User: My starting design is an 82-residue minibinder against TsaE, the ATPase subunit of the tRNA threonylcarbamoyltransferase complex from Aliiroseovarius. How does it sit?

Target: MSQAFSHQFHFPSPDHTRRFAENLSTRLRKGDVILLQGGIGAGKTHFARSLIQALQVRTGQIEDVPSPTFTLVQTYDLSPTEVWHADLYRLTHPDEVEELGLTQAFQEAICLVEWPDRLGDLWPDKALLVSFTPVAEDGCEDHRVITFEGDADTWRNRVLKSVPA

Starting design: NRLLRRFVSRRIRRRIRRLNRRLRPRGIRVYPFLVLDPDDGRIRRVGLPLVPLGVEPTPDNIAGDAVDFDADSLAAFLDRYA

A model of the two together, with the target as the first chain:
Amino acid sequence: MSQAFSHQFHFPSPDHTRRFAENLSTRLRKGDVILLQGGIGAGKTHFARSLIQALQVRTGQIEDVPSPTFTLVQTYDLSPTEVWHADLYRLTHPDEVEELGLTQAFQEAICLVEWPDRLGDLWPDKALLVSFTPVAEDGCEDHRVITFEGDADTWRNRVLKSVPA
Amino acid sequence: NRLLRRFVSRRIRRRIRRLNRRLRPRGIRVYPFLVLDPDDGRIRRVGLPLVPLGVEPTPDNIAGDAVDFDADSLAAFLDRYA
Repeated sequence: MSQAFSHQFHFPSPDHTRRFAENLSTRLRKGDVILLQGGIGAGKTHFARSLIQALQVRTGQIEDVPSPTFTLVQTYDLSPTEVWHADLYRLTHPDEVEELGLTQAFQEAICLVEWPDRLGDLWPDKALLVSFTPVAEDGCEDHRVITFEGDADTWRNRVLKSVPA
Repeated sequence: NRLLRRFVSRRIRRRIRRLNRRLRPRGIRVYPFLVLDPDDGRIRRVGLPLVPLGVEPTPDNIAGDAVDFDADSLAAFLDRYA
């Protein structure tokens, strides 16, 4: 019987976040949706960029990975799988998620979605939620607490195997 | 008659990526830029600016012509680069 899981990790640098994203990238497949939650500057785009760049290195399809803040959606052909990187911060009308084609992409691609609260009822049932929280202590400005939540059968082992050494 | 998903049709995405592979040796790329209507927040237009590689797209550096947010308008615009 599949149940939800929640695991929280303390990452002391952006490089730890990058290594986790690189490791997780080897365990992704079509239909995977990763929802990236946190405030401005919390590390969401760094995680997504690191993951996409790792996939690009393995496929040889190197292109820039800019922030999708103003473009809303960036797509990458990482044959055989397409990757969608979306930033929903600027959407104020929830029907526009369907106009972007994002809900179809949830079934056909690997999707990385920043600001997922804008999805409303379109939240995929089997998505991995990744929440970024800064550490409010002197000398910890680069530290993050990152919480992973999702369906245990779908995500728990893939998340645990991605923790950097 | 659903126009949902037309911007993101596989054919249009492939055409944009093919164009970007041709543009890469010139140090530029096309990034689709969705234009939100300021009155109601709806996506009504999309820009296809040429942006230097290594430069983050911002409102200041992606100025250019925009077309209606639908597959026929995007295809017609992309035909100019054929």

Reply: Binder Tyr31, Phe33, Leu34 and Pro59 cover the target's Phe70 to Leu72 loop, while Leu4 and Val8 reach target Glu99 and Leu100. Binder arginines pair with target Asp64, Glu82, Asp95 and Glu96, and binder Glu56 with target Arg49. All structures and binding effects here are computed, not measured.

User: Can I order leucine 53 to lysine with proline 57 to leucine without losing binding? The leucine grazes target Asp64, the proline the loop around target Ser67.

Reply: No, binding likely drops sharply. No reliable pose emerges; perhaps proline's rigidity shapes the binder's loop.

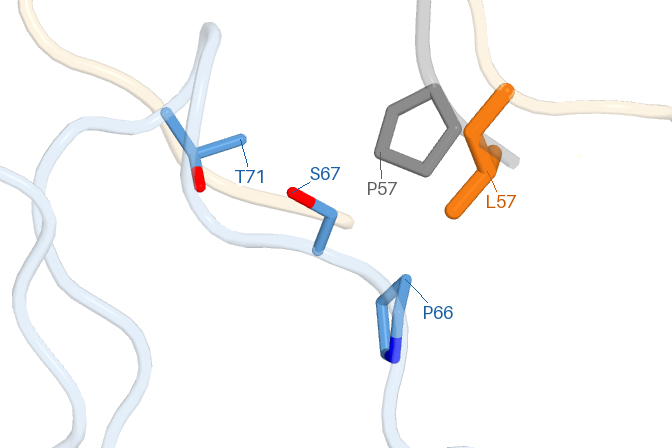
Proline 57 to leucine, overlaid on the earlier pose, with the old side chain gray, the new orange, and target Pro66, Ser67 and Thr71 blue. Dashes in these pictures mark polar contacts in a single prediction; the text follows the consensus of the predictions, so the two can differ.

User: Is leucine 4 to phenylalanine with arginine 29 to glutamate a gain-of-binding mutant? The originals meet target Glu99 and Asp64, respectively.

Reply: No, a large loss is predicted, with no dependable pose. Glutamate may repel the aspartate that arginine attracts.

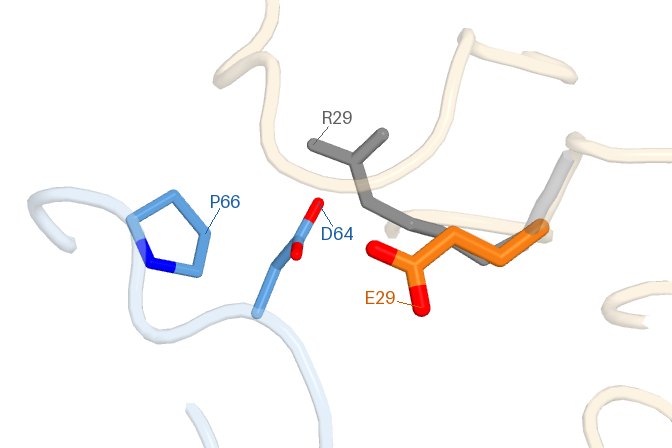
Arginine 29 to glutamate, overlaid near target Asp64 and Pro66.

User: Do arginine 24 to proline, glutamate 56 to isoleucine and phenylalanine 69 to tryptophan make the binder less effective? Only the glutamate makes substantial contact, with target Arg49, Pro66 and Ser67.

Reply: Yes, far less effective in the prediction, and its placement is uncertain. Isoleucine cannot form a salt bridge, and proline may disrupt the binder's second helix.

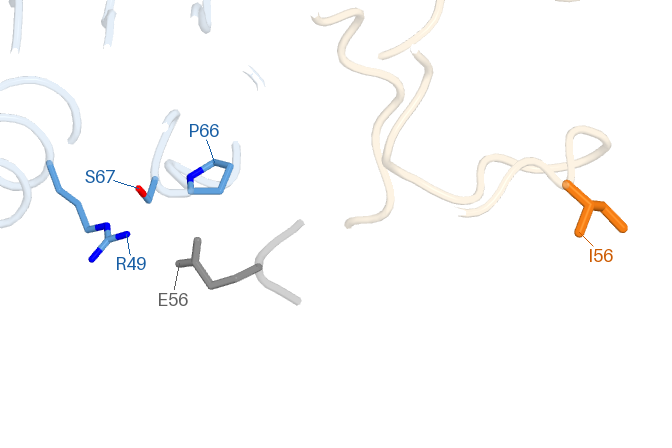
Glutamate 56 to isoleucine, overlaid near target Arg49, Pro66 and Ser67.

User: Binder Phe33 rests on target Phe70 and Thr71, and Leu36 on target Arg90. Claim: phenylalanine 33 to isoleucine with leucine 36 to phenylalanine binds better. Agree?

Reply: Agree, predicted binding improves, making this the running best. Ile33 keeps target Phe70, while Phe36 spans target Leu72 and Arg90. The ring may cover that surface better, though either mutation could be responsible.

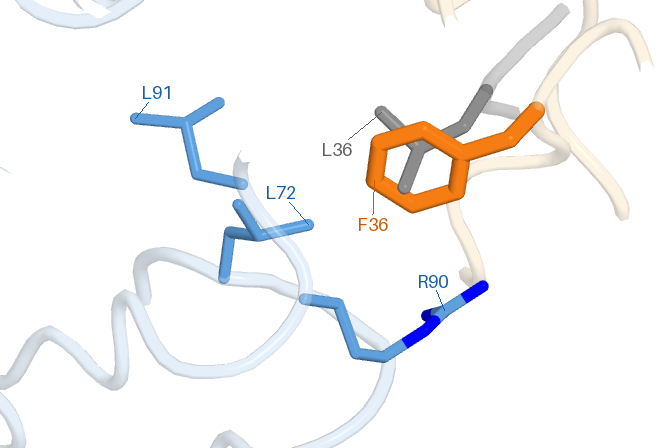
Leucine 36 to phenylalanine, beside target Leu72, Arg90 and Leu91.

User: True or false: leucine 4 to tyrosine, valine 8 to leucine, arginine 13 to serine and leucine 34 to phenylalanine weaken binding. The first two touch target Leu100, the arginine target Glu82, and the last target Phe70 to Leu72.

Reply: True, modelled binding falls. Phe34 reaches target Leu100, but binder positions 4 and 8 disengage and Ser13 has no salt bridge, plausibly outweighing that.

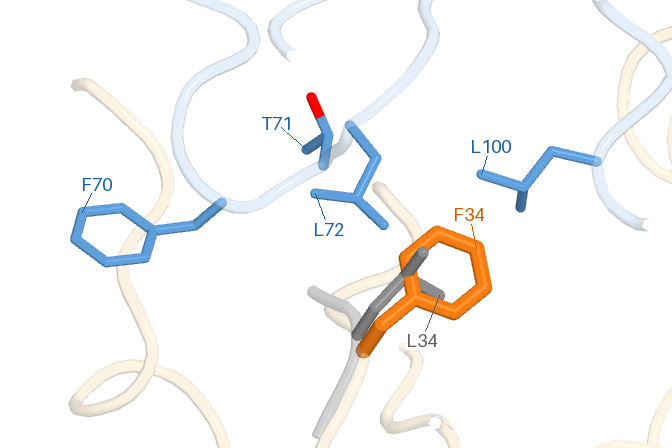
Leucine 34 to phenylalanine, beside target Phe70, Thr71, Leu72 and Leu100.

User: Can I safely order valine 8 to glycine, leucine 34 to alanine and threonine 58 to serine? They currently touch target Leu100, Phe70 to Leu72, and, faintly, Phe70.

Reply: No, expect much weaker binding. Ser58 settles against target Phe70, and Ala34 keeps its backbone bond there but loses target Thr71 and Arg90. Smaller side chains may loosen the fit.

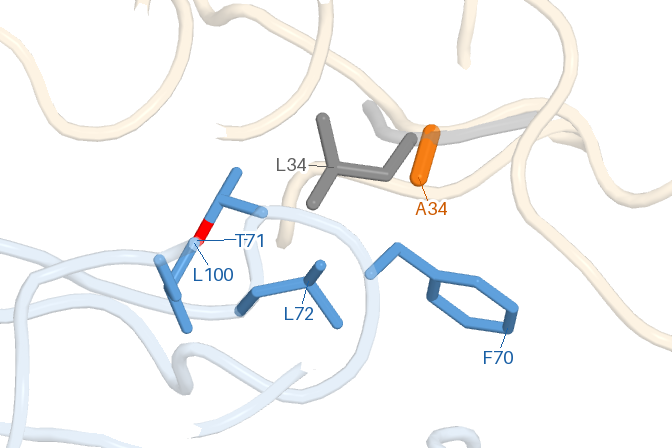
Leucine 34 to alanine, beside target Phe70, Thr71, Leu72 and Leu100.

User: Do leucine 4 to lysine, phenylalanine 36 to tryptophan and proline 57 to methionine gain binding? Their present target partners include Leu100, Leu72 and Phe70, respectively.

Reply: No, computed binding falls steeply, leaving no credible pose. Charge or extra bulk may suit these nonpolar contacts poorly.

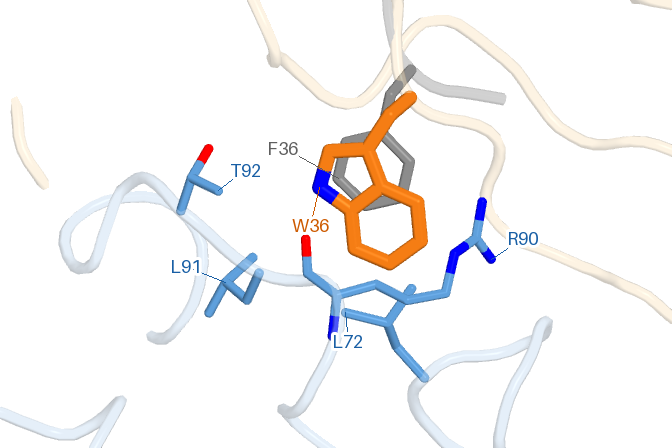
Phenylalanine 36 to tryptophan, overlaid near target Leu72, Arg90, Leu91 and Thr92.

User: Do leucine 4 to tyrosine, glycine 54 to alanine and glutamate 56 to glutamine impair the binder? The originals engage target Leu100, Asp64 and Arg49, among others.

Reply: Yes, severely, by prediction. No trustworthy pose remains. Glutamine lacks the salt bridge's charge, and alanine may restrict the loop's backbone.

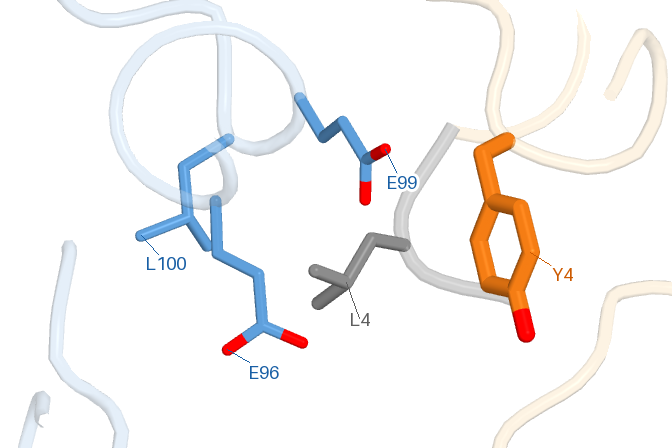
Leucine 4 to tyrosine, overlaid near target Glu96, Glu99 and Leu100.

User: Claim: arginine 29 to histidine, proline 32 to glycine, isoleucine 33 to leucine and isoleucine 62 to threonine beat the running best. The arginine pairs with target Asp64; the others touch or graze target Phe70.

Reply: Disagree; predicted binding is far worse, with no settled pose. Losing the charge pair and nonpolar cover could both contribute.

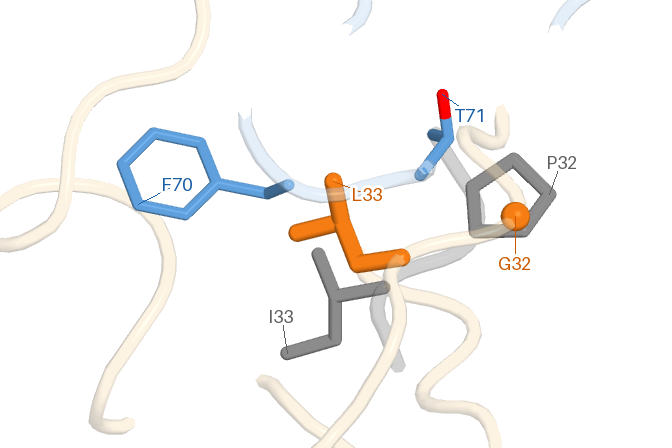
Isoleucine 33 to leucine and proline 32 to glycine, overlaid near target Phe70 and Thr71.

User: True or false: leucine 4 to isoleucine, phenylalanine 36 to tyrosine and aspartate 40 to glutamate reduce binding. Their respective target contacts are Glu96, Glu99 and Leu100; Leu72 and Arg90; and His93.

Reply: True, the expected loss is large. Ile4 loses target Glu96, Tyr36 shifts to target Thr92, and Glu40 releases target His93. Even similar side chains seem able to upset this fit.

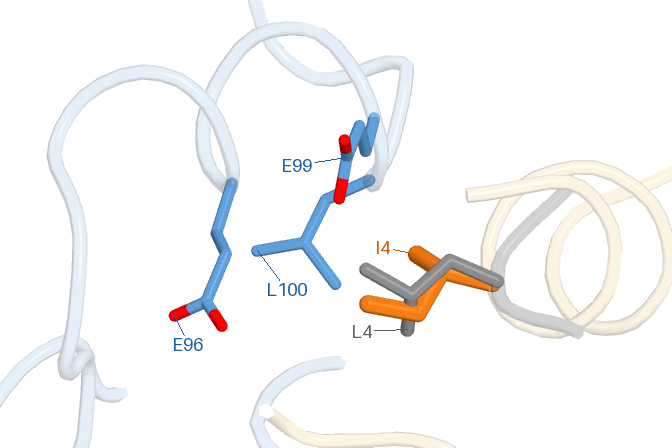
Leucine 4 to isoleucine, beside target Glu96, Glu99 and Leu100.

User: Can I order just valine 8 to glycine and leucine 34 to alanine without worry? The originals still touch target Leu100 and Phe70 to Leu72.

Reply: No, binding likely drops. Ala34 again loses target Thr71 and Arg90. The drop is smaller than with threonine 58 to serine included, suggesting serine hurts in this combination.

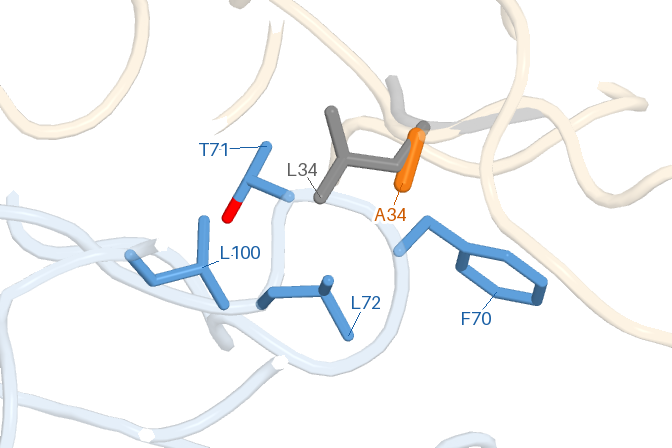
Leucine 34 to alanine, beside target Phe70, Thr71, Leu72 and Leu100.

User: Should valine 8 to glycine, aspartate 40 to threonine and leucine 53 to serine count as a gain? They presently meet target Leu100, His93 and, lightly, Asp64.

Reply: Yes, a predicted gain, and the new running best. All three only skim the target, but binder Arg5, Phe7 and Arg13 gain packing on target Glu99, Leu100 and Trp84. Glycine may let neighbours settle closer, though its effect isn't isolated.

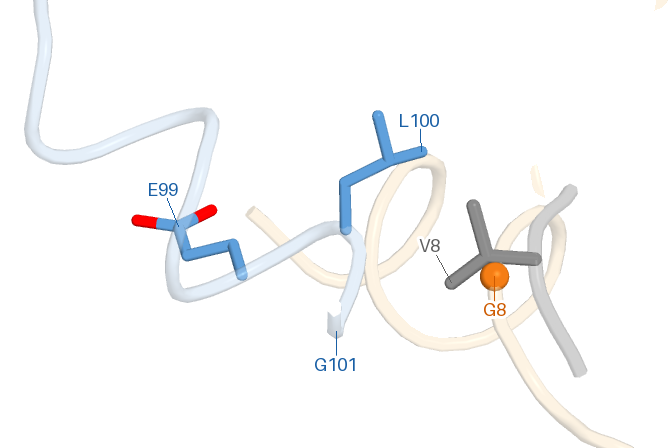
Valine 8 to glycine, beside target Glu99, Leu100 and Gly101.

User: Do phenylalanine 7 to leucine, isoleucine 43 to tyrosine, asparagine 61 to histidine and glycine 64 to proline make it less effective? The first touches target Leu100, the second target Glu96, the others nothing consistently.

Reply: No, it is modelled as more effective and becomes the running best. Only Tyr43 holds contact among these, hydrogen-bonding to target Arg90's backbone and lying against target Thr92. Its ring and hydroxyl may explain the gain, although the other mutations could contribute.

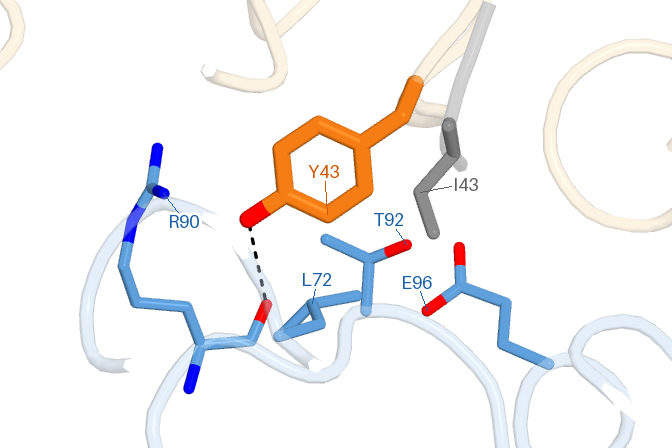
Isoleucine 43 to tyrosine, beside target Leu72, Arg90, Thr92 and Glu96.

User: Claim: arginine 6 to leucine, isoleucine 12 to valine and leucine 34 to alanine improve binding. Only Leu34 steadily touches the target, at Phe70 and Leu72.

Reply: Disagree; computed binding worsens. Ala34 keeps both contacts, while binder Tyr43 loses target Thr92, so the contacts explain little.

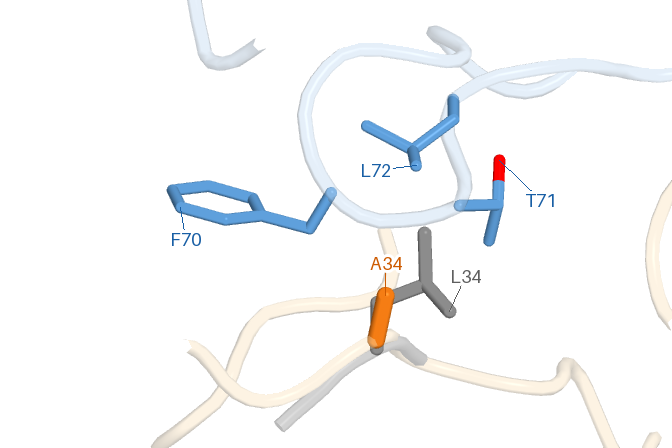
Leucine 34 to alanine, beside target Phe70, Thr71 and Leu72.

User: True or false: leucine 34 to alanine with threonine 58 to serine binds less well than the running best. Both originals contact target Phe70.

Reply: True, far less well by prediction, with no convincing pose. Trimming both may leave that target loop poorly supported.

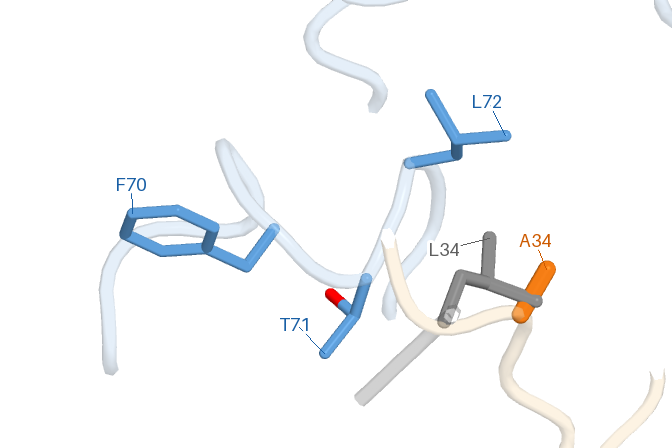
Leucine 34 to alanine, overlaid near target Phe70, Thr71 and Leu72.

User: Can I order leucine 34 to alanine, tyrosine 43 to isoleucine, threonine 58 to phenylalanine and aspartate 65 to alanine without losing binding? Leu34 and Thr58 meet target Phe70, Tyr43 target Arg90 and Thr92, and Asp65 nothing steadily.

Reply: No, expect a steep drop. The pose is unresolved, but removing leucine's bulk and tyrosine's hydrogen bond may both matter.

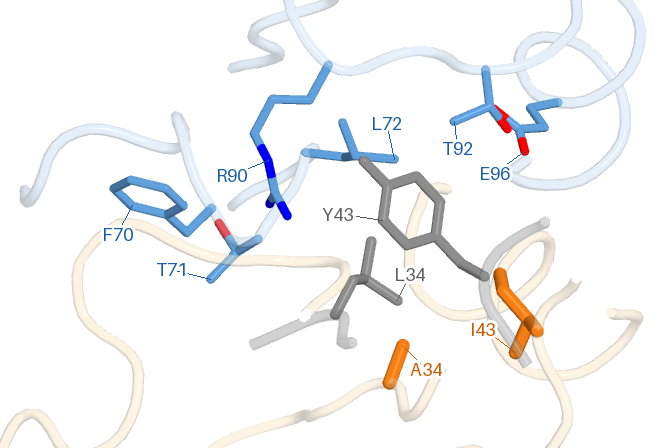
Tyrosine 43 to isoleucine and leucine 34 to alanine, overlaid near target Phe70, Leu72, Arg90 and Thr92.

User: Which design is best overall?

Reply: The one carrying Leu7, Gly8, Ile33, Phe36, Thr40, Tyr43, Ser53, His61 and Pro64. It is predicted to bind far better than the start, with a confidently modelled interface.

Sequence: NRLLRRLGSRRIRRRIRRLNRRLRPRGIRVYPILVFDPDTGRYRRVGLPLVPSGVEPTPDHIAPDAVDFDADSLAAFLDRYA

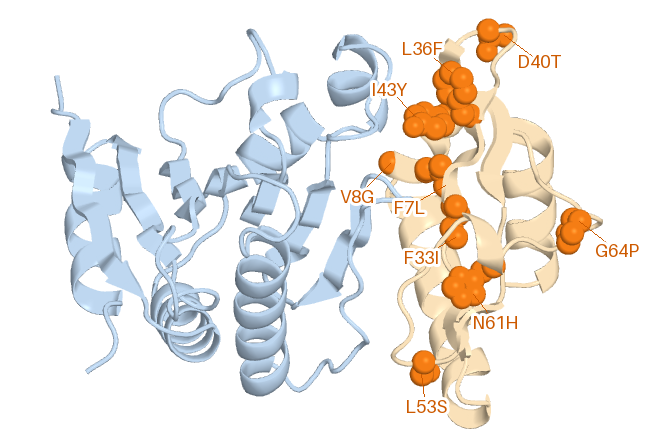
The whole complex, target pale blue and binder pale orange, with side chains differing from the start as orange spheres.

User: What does this target want from a binder?

Reply: The predictions favor nonpolar packing on target Phe70 and Leu72, from binder Leu34, Thr58 and Pro59, and aromatic rings at binder positions 36 and 43 near target Arg90 and Thr92. They also favor Leu4 against target Leu100, and complementary charges: binder Arg13 and Arg17 for target Glu82, Arg29 for target Asp64, Arg42 for target Asp95, and Glu56 for target Arg49.

They disfavor shrinking binder Leu34, replacing Leu4 or Pro57, enlarging Phe36, and removing the charges at binder positions 13, 29 or 56. These mutations all come in groups, so each individual preference remains an inference.